Q: The target is an Immunity protein Imm33 domain-containing protein from Eubacteriales.

Target sequence: MNNFGFVLATKMLVDGKRKVRYMYHEETDNPQDSGWRFFCGDEDDEYVNNPDNIAIYDINTILDIDKSILPYLDSATGTAFEREDENSTFIVSPDFNPDGEEG

Starting nanobody: QVQLQESGGGLVQAGGSLRLSCAASGSIRGILLMDWDRQAPGKQRELVATILDDGKTDYADSVKGRFTISRDNAKNTVYLQMNSLKPEDTAVYYCNAQQVFRRGRAKDYWGQGTQVTVSS

Predicted starting complex, target first:
């Protein structure tokens, strides 16, 4: 584990080397977990609701795929960012509600 | 819900060995890692060892070479083998599991702890 802490991302993003289109920072109870979560935007609801499709990665694995996330990594917990496509600038996602995603 | 049950604590002389167990039960799908932490009286809780679902392990510097974390997936149980025990290893040892669920959200579960006392 690095000093940043581990991140979670979909296997679709990492195995496919796909750019990030949605990311968010959640609070965690585990100091090893950075709280960052990354998605390529091609995942449907069934895919992201299956925990087998999500895995632990080093932040550098994600940065090697998409360096555009770097300026956002110091953002506070409770923040989410989205963009329409890989060539768009990220915007703060106004609809992020971490409590509302509890299954 | 994930329930964690630690066992294997006790009193042991310095230089001795002890094996802790942490059995996970309930809705265990999506557990990505399990940890052992410890807390001595009047001290902050510290991470001791981690095992990821892919089998990768990591250790605090204070226990490297003496402690080994392992997992038996058939029993959903994680072990901490503690060798060459020292009085400074005296603490309550806690098991933690981190479970991922929908959309990458994660939740941590903690056991109630098991006491390890190392006499000099």

A: None of these binders has been made or assayed, so every structure and outcome is a prediction.

Q: With residues numbered sequentially along each chain, the first step gives the binder glycine in place of Asp35, tryptophan in place of Leu52 and alanine in place of Gly104. What happens?

A: Asp35 hydrogen-bonds to target Asn30 and Gln32, Leu52 rests against target Ile56, and Gly104's backbone bonds to target Arg37. The variant ranks far lower, so the starting design remains the incumbent. No reliable pose emerges to show which replacement is responsible.

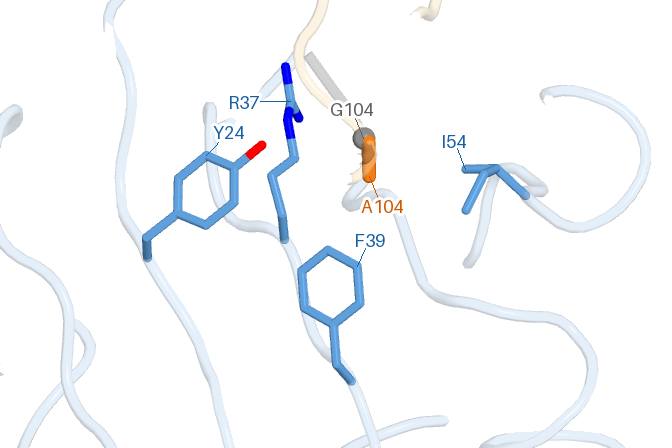
Alanine in place of binder Gly104, with the old residue gray, the new one orange, and target Tyr24, Arg37, Phe39 and Ile54 blue. Each close-up shows one of several predicted models, with close polar atoms joined by dashes; some don't hold up in repeat predictions, and the text doesn't count them.

Q: What about aspartate in place of Asn96, proline in place of Arg102 and histidine in place of Arg105, all in CDR3?

A: Asn96 grazes target Asn30, while Arg102 contacts target Asn49, Gly100 and Glu102. Arg105 forms a salt bridge with target Glu26 and meets Tyr24 and Pro98. The set is predicted to boost binding and becomes the incumbent. Asp96 and binder Asp108 now hydrogen-bond to target Asn30, Pro102 stays against target Asn49, and His105 bonds to target Tyr24, Glu26 and Gly100. The new bonds may help, as may proline's stiffening of the loop, but their shares cannot be separated.

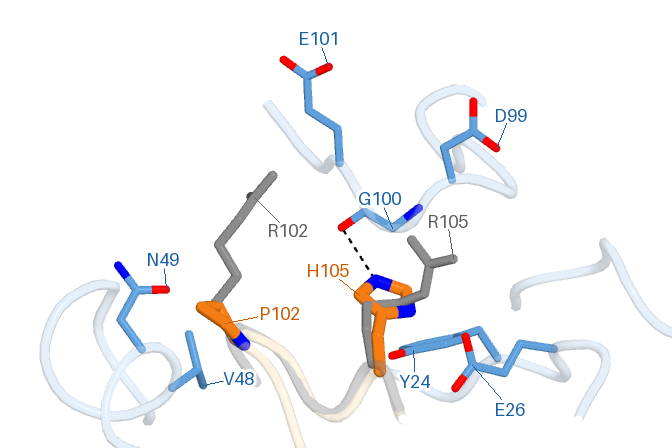
Histidine in place of binder Arg105 and proline in place of Arg102, near target Tyr24, Glu26, Asn49 and Gly100.

Q: And asparagine in place of Asp108?

A: Asp108 lies against target Asp29 and Asn30, hydrogen-bonding to the latter. The predicted effect is negative, and aspartate stays. The modelled pose is too uncertain to explain why.

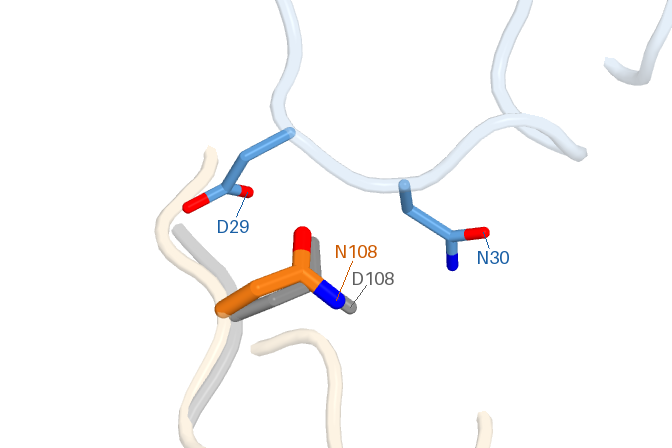
Asparagine in place of binder Asp108, beside target Asp29 and Asn30.

Q: How does the binder fare with glutamate in place of Asp58, tryptophan in place of Gly104 and histidine in place of Ala106?

A: Asp58 bonds to the backbone of target Met1, and the backbones of Gly104 and Ala106 bond to target Arg37 and Glu26, respectively. This step ranks far lower and is discarded. Tryptophan may be too bulky for glycine's site, though without a dependable pose that is conjecture.

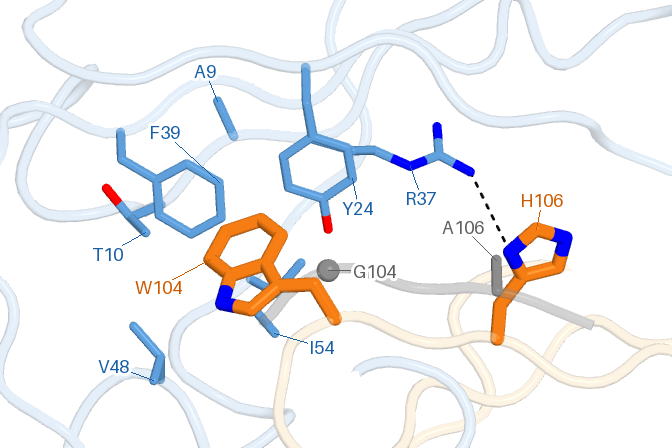
Tryptophan in place of binder Gly104 and histidine in place of Ala106, near target Tyr24, Arg37, Phe39 and Ile54.

Q: What does methionine in place of Gln98 do?

A: Gln98, in CDR3, leans on target Phe6 and hydrogen-bonds to target Asp33. The replacement is predicted to boost binding greatly and is kept. Methionine gives up the bond but reaches both Phe6 and Ile56 on the target. A flexible, nonpolar side chain probably suits this hydrophobic patch better than an amide, which is costly to pull out of water.

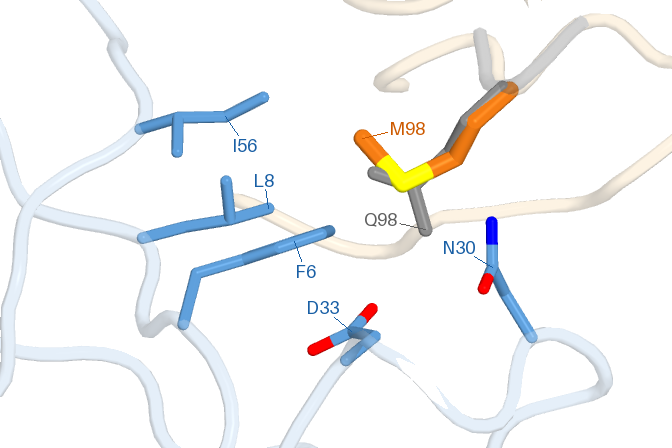
Methionine in place of binder Gln98, with target Phe6, Asp33 and Ile56.

Q: Next come tryptophan in place of Arg29, threonine in place of Pro102 and asparagine in place of Gly104. How do they compare?

A: Arg29, in CDR1, hydrogen-bonds to target Asn50, rests on Pro51 and forms a salt bridge with Asp52. Pro102 touches target Asn49, and Gly104 has its backbone bond to target Arg37. The predicted effect is strongly negative, so the incumbent stands. Trp29 retains only the Pro51 contact, Thr102 still meets Asn49, and Asn104 pushes among target Leu8, Phe39 and Ile54. The lost salt bridge and an amide in oily surroundings are both plausible costs.

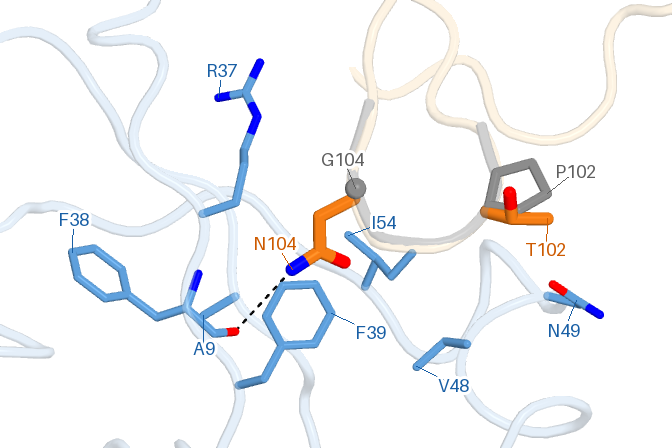
Asparagine in place of binder Gly104 and threonine in place of Pro102, near target Arg37, Phe39, Asn49 and Ile54.

Q: What of glutamine in place of Leu33, serine in place of Asp35 and valine in place of His105?

A: Leu33 covers target Phe6 and Ile56, Asp35 bonds to target Gln32, and His105 bonds to target Tyr24 and Glu26. Together these replacements are predicted to diminish binding sharply, and none is kept. Gln33 loses Ile56, Ser35 only brushes Gln32, and Val105 trades its hydrogen bonds for contact with target Pro98. Any of these losses could contribute.

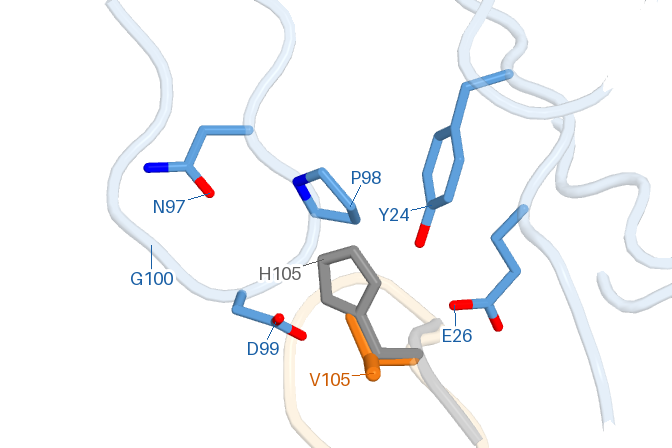
Valine in place of binder His105, with target Tyr24, Glu26 and Pro98.

Q: How does asparagine in place of Asp108 do now that the binder carries Met98?

A: Asp108 still touches target Asp29 and bonds to Asn30. Again the variant ranks lower and is dropped. Asn108 remains against Asp29 but loses the Asn30 bond, which suggests that a hydrogen bond to this target loop is useful.

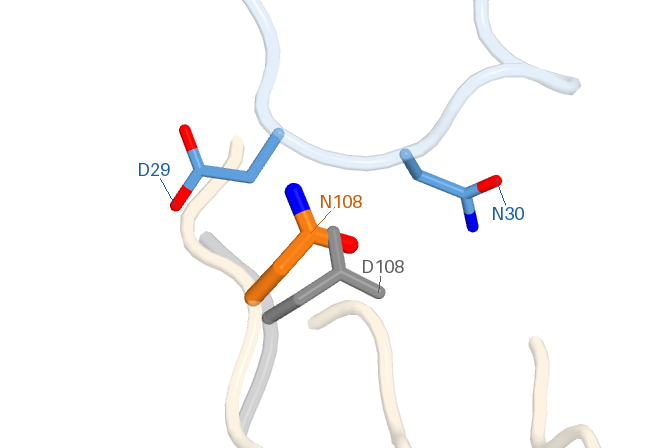
Asparagine in place of binder Asp108, next to target Asp29 and Asn30.

Q: Suppose the binder takes isoleucine in place of Leu33, glutamate in place of Asp58 and serine in place of Gly104?

A: Leu33 sits on target Phe6 and Ile56, Asp58 hardly reaches target Met1, and Gly104 bonds to target Arg37. The result ranks far lower, leaving the incumbent unchanged. These are chemically modest replacements, and there is no trustworthy pose to account for the drop.

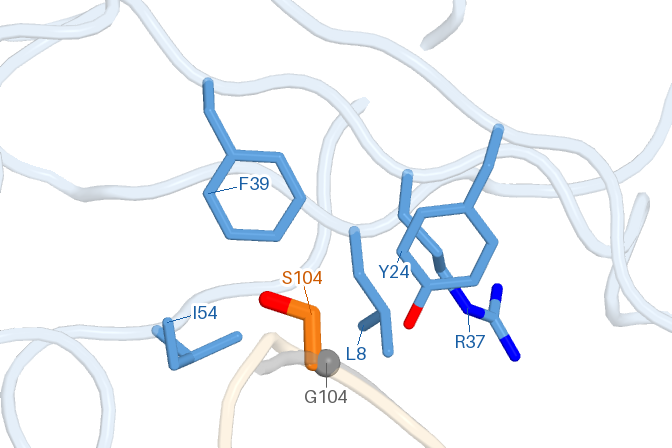
Serine in place of binder Gly104, among target Leu8, Arg37, Phe39 and Ile54.

Q: And isoleucine in place of Leu52, methionine in place of Arg103 and alanine in place of Gly104?

A: Leu52 contacts target Ile56. Arg103 touches target Val48 and makes backbone bonds to it and Tyr24, beside Gly104's bond to target Arg37. The predicted effect is positive, and all three join the incumbent. With those contacts intact, Met103 adds target Tyr22 and Phe39, while Ala104 nestles among target Leu8, Arg37, Phe39 and Ile54. Fuller hydrophobic packing is the likely gain. Alanine also appears in the first step, so that loss may stem from its companions or the earlier background.

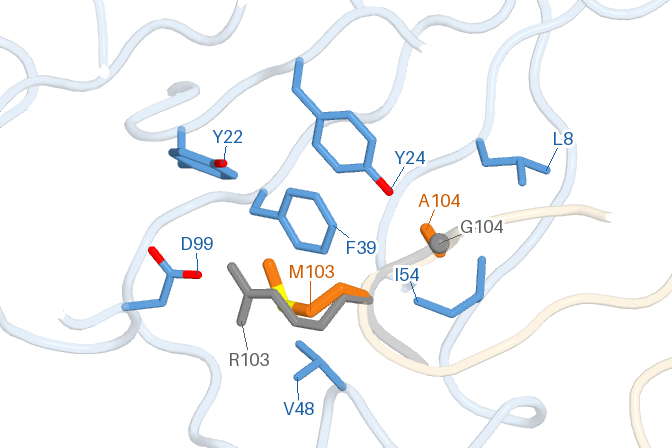
Methionine in place of binder Arg103 and alanine in place of Gly104, with target Leu8, Tyr22, Phe39, Val48 and Ile54.

Q: What follows from tyrosine in place of Arg29, leucine in place of Met103 and glycine in place of Ala106?

A: Arg29 engages target Asn50, Pro51 and Asp52, Met103 spans target Tyr22, Phe39 and Val48, and Ala106's backbone bonds to target Glu26. This combination ranks far lower and is set aside. Tyr29 lacks the salt bridge, and the shorter, branched Leu103 misses both aromatic rings, either of which could hurt. Gly106 keeps its bond but may loosen the loop.

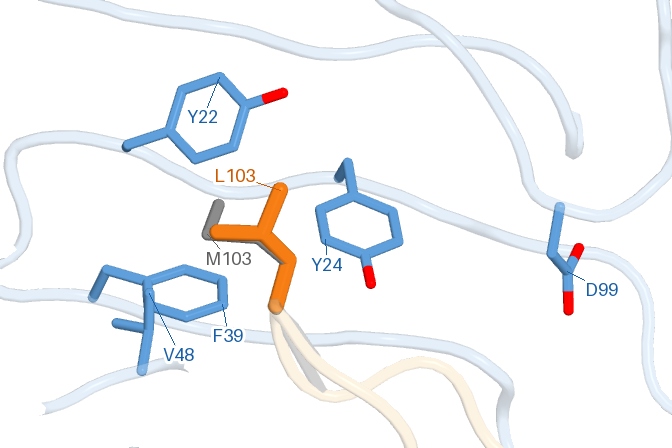
Leucine in place of binder Met103, beside target Tyr22, Phe39 and Val48.

Q: How about alanine in place of Gly30, valine in place of Ala104 and glutamate in place of Asp108?

A: Gly30 skims target Pro51, Ala104 occupies the pocket by target Phe39, and Asp108 bonds to target Asn30. The step is predicted to diminish binding greatly and is not retained. Branched valine might crowd the pocket, but no clear pose is available to check this.

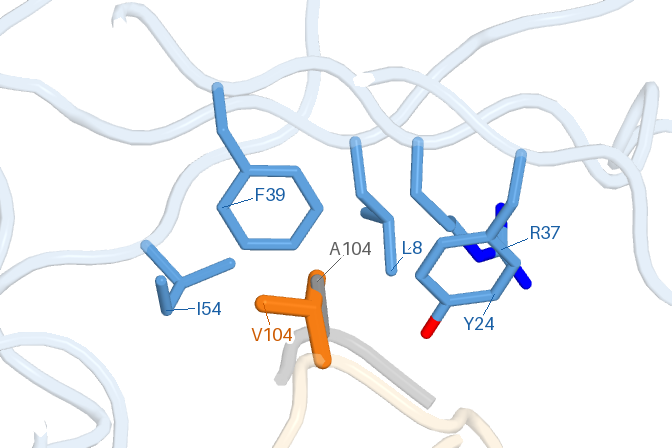
Valine in place of binder Ala104, with target Leu8, Arg37, Phe39 and Ile54.

Q: What happens with asparagine in place of Arg29, arginine in place of Leu33 and proline in place of Asp96?

A: Arg29 pairs with target Asp52, Leu33 covers target Phe6 and Ile56, and Asp96 bonds to target Asn30. The incumbent stays, as the variant ranks far lower. Arg33 preserves leucine's contacts, but Asn29 only grazes target Pro51 and Pro96 has no stable partner. Binder Asp35 also loses its bonds to target Asn30 and Gln32, so two polar anchors appear to give way together.

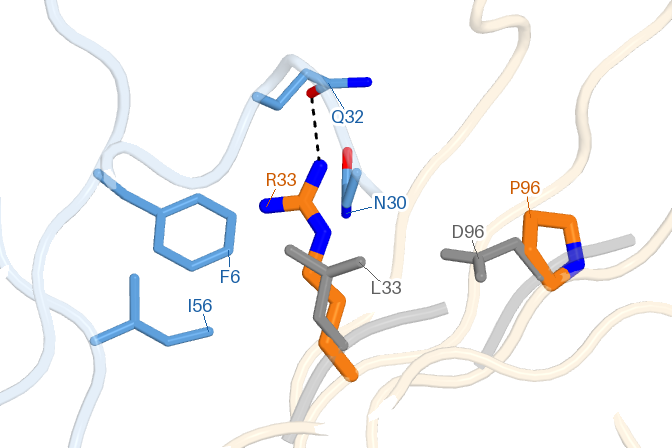
Arginine in place of binder Leu33 and proline in place of Asp96, near target Phe6, Asn30, Gln32 and Ile56.

Q: And asparagine in place of Thr50, tyrosine in place of Pro102 and glutamate in place of Ala104?

A: Thr50 bonds to target Gln32, Pro102 touches target Asn49, and Ala104 sits in its pocket. The predicted effect is heavily negative, and nothing carries forward. Binder Asn50 keeps the bond, but Tyr102 scarcely meets Asn49, and Glu104 leaves the pocket and its Arg37 bond. The cost of burying a charge probably shifts the pose.

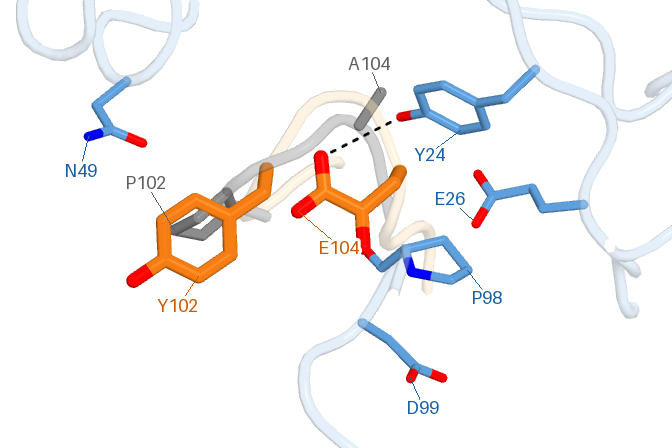
Glutamate in place of binder Ala104 and tyrosine in place of Pro102, with the old binder overlaid on the new pose, near target Glu26, Asn49 and Pro98.

Q: What does tyrosine in place of Val100 bring?

A: Val100 rests on target Ile54. This replacement alone is predicted to diminish binding sharply, so valine stays. Tyr100 adds contact with target Pro51 and a bond to Val48's backbone, but binder Leu32 loses target Ile54 and Ala55, and Met103 loses target Phe39. The large ring seems to displace its neighbours.

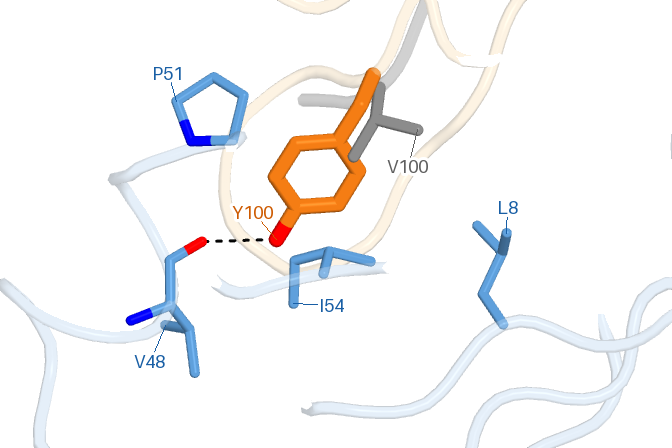
Tyrosine in place of binder Val100, with target Leu8, Val48, Pro51 and Ile54.

Q: How do tyrosine in place of Arg29, leucine in place of Ala104 and asparagine in place of Asp108 fare?

A: Arg29 holds the target loop from Asn50 to Asp52, Ala104 lies in the pocket, and Asp108 bonds to target Asn30. The design ranks far lower and is rejected. Leu104 reaches further, to target Ala9 and Thr10, but Tyr29 makes no lasting contact and Asn108 loses the bond. Those losses could suffice, so leucine's own effect is unclear.

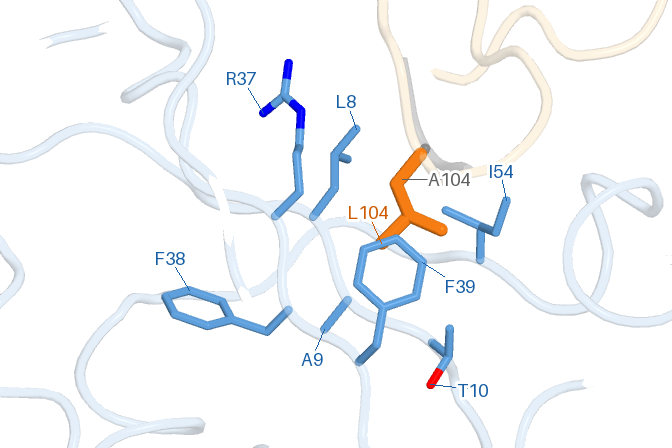
Leucine in place of binder Ala104, among target Leu8, Ala9, Thr10, Phe39 and Ile54.

Q: What about tyrosine in place of Pro102 by itself?

A: Pro102 contacts only target Asn49. The predicted effect is roughly neutral, and proline remains. Tyr102 lies along target Asp45, Val48 and Asn49 and bonds to Asp45, while binder Arg29 loses its salt bridge. Gain and loss may cancel.

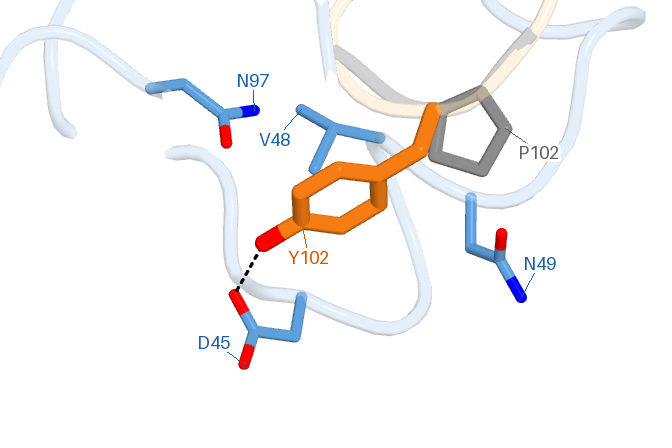
Tyrosine in place of binder Pro102, beside target Asp45, Val48 and Asn49.

Q: And tyrosine in place of Asp108?

A: Asp108 hydrogen-bonds to target Asn30. The variant ranks about level, so the incumbent holds. Tyr108 spreads over target Asp29, Asn30 and Asp33 and bonds to Asp33. That bond may substitute for the old one, suggesting that a negative charge is not essential here.

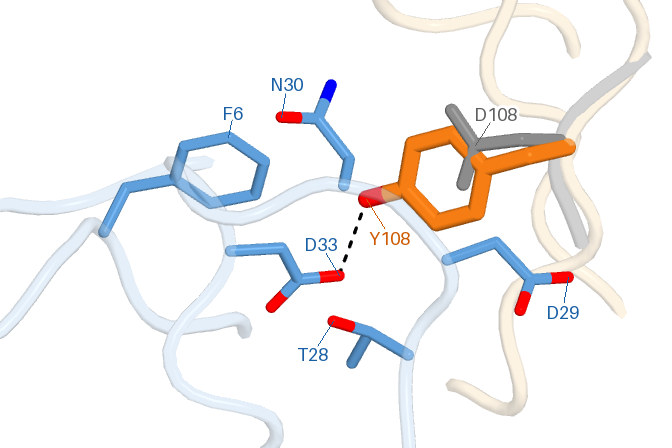
Tyrosine in place of binder Asp108, with target Asp29, Asn30 and Asp33.

Q: Which design is best overall?

A: The incumbent, carrying Ile52, Asp96, Met98, Pro102, Met103, Ala104 and His105. It ranks far higher than the start, and its interface is predicted with confidence.

Its sequence: QVQLQESGGGLVQAGGSLRLSCAASGSIRGILLMDWDRQAPGKQRELVATIIDDGKTDYADSVKGRFTISRDNAKNTVYLQMNSLKPEDTAVYYCDAMQVFPMAHAKDYWGQGTQVTVSS

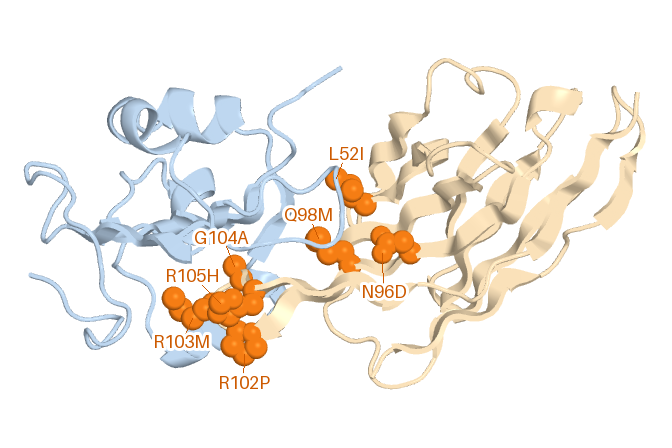
The whole final complex, with the target pale blue, the binder pale orange and side chains that differ from the start as orange spheres.

Q: What does this target want from a binder?

A: The predictions favor nonpolar side chains at binder positions 33, 52 and 98 over the target's Phe6 and Ile56 patch, with Met98 the only gain traced to a single replacement. Binder residues 103 to 106 attach through backbone hydrogen bonds, with methionine at 103 reaching aromatic rings, alanine at 104 in a hydrophobic pocket, and histidine at 105 bonding to target Tyr24 and Glu26.

Around this core, they favor polar anchors: arginine at 29 facing target Asp52, aspartates at 35 and 96 for the target's Asn30 to Gln32 loop, and aspartate or tyrosine at 108. Position 102 accepts proline or tyrosine.

They argue against tyrosine at 100 and asparagine at 108. Less certainly, because those steps combine replacements, they also disfavor removing the polar anchors or placing anything larger or more polar than alanine at 104.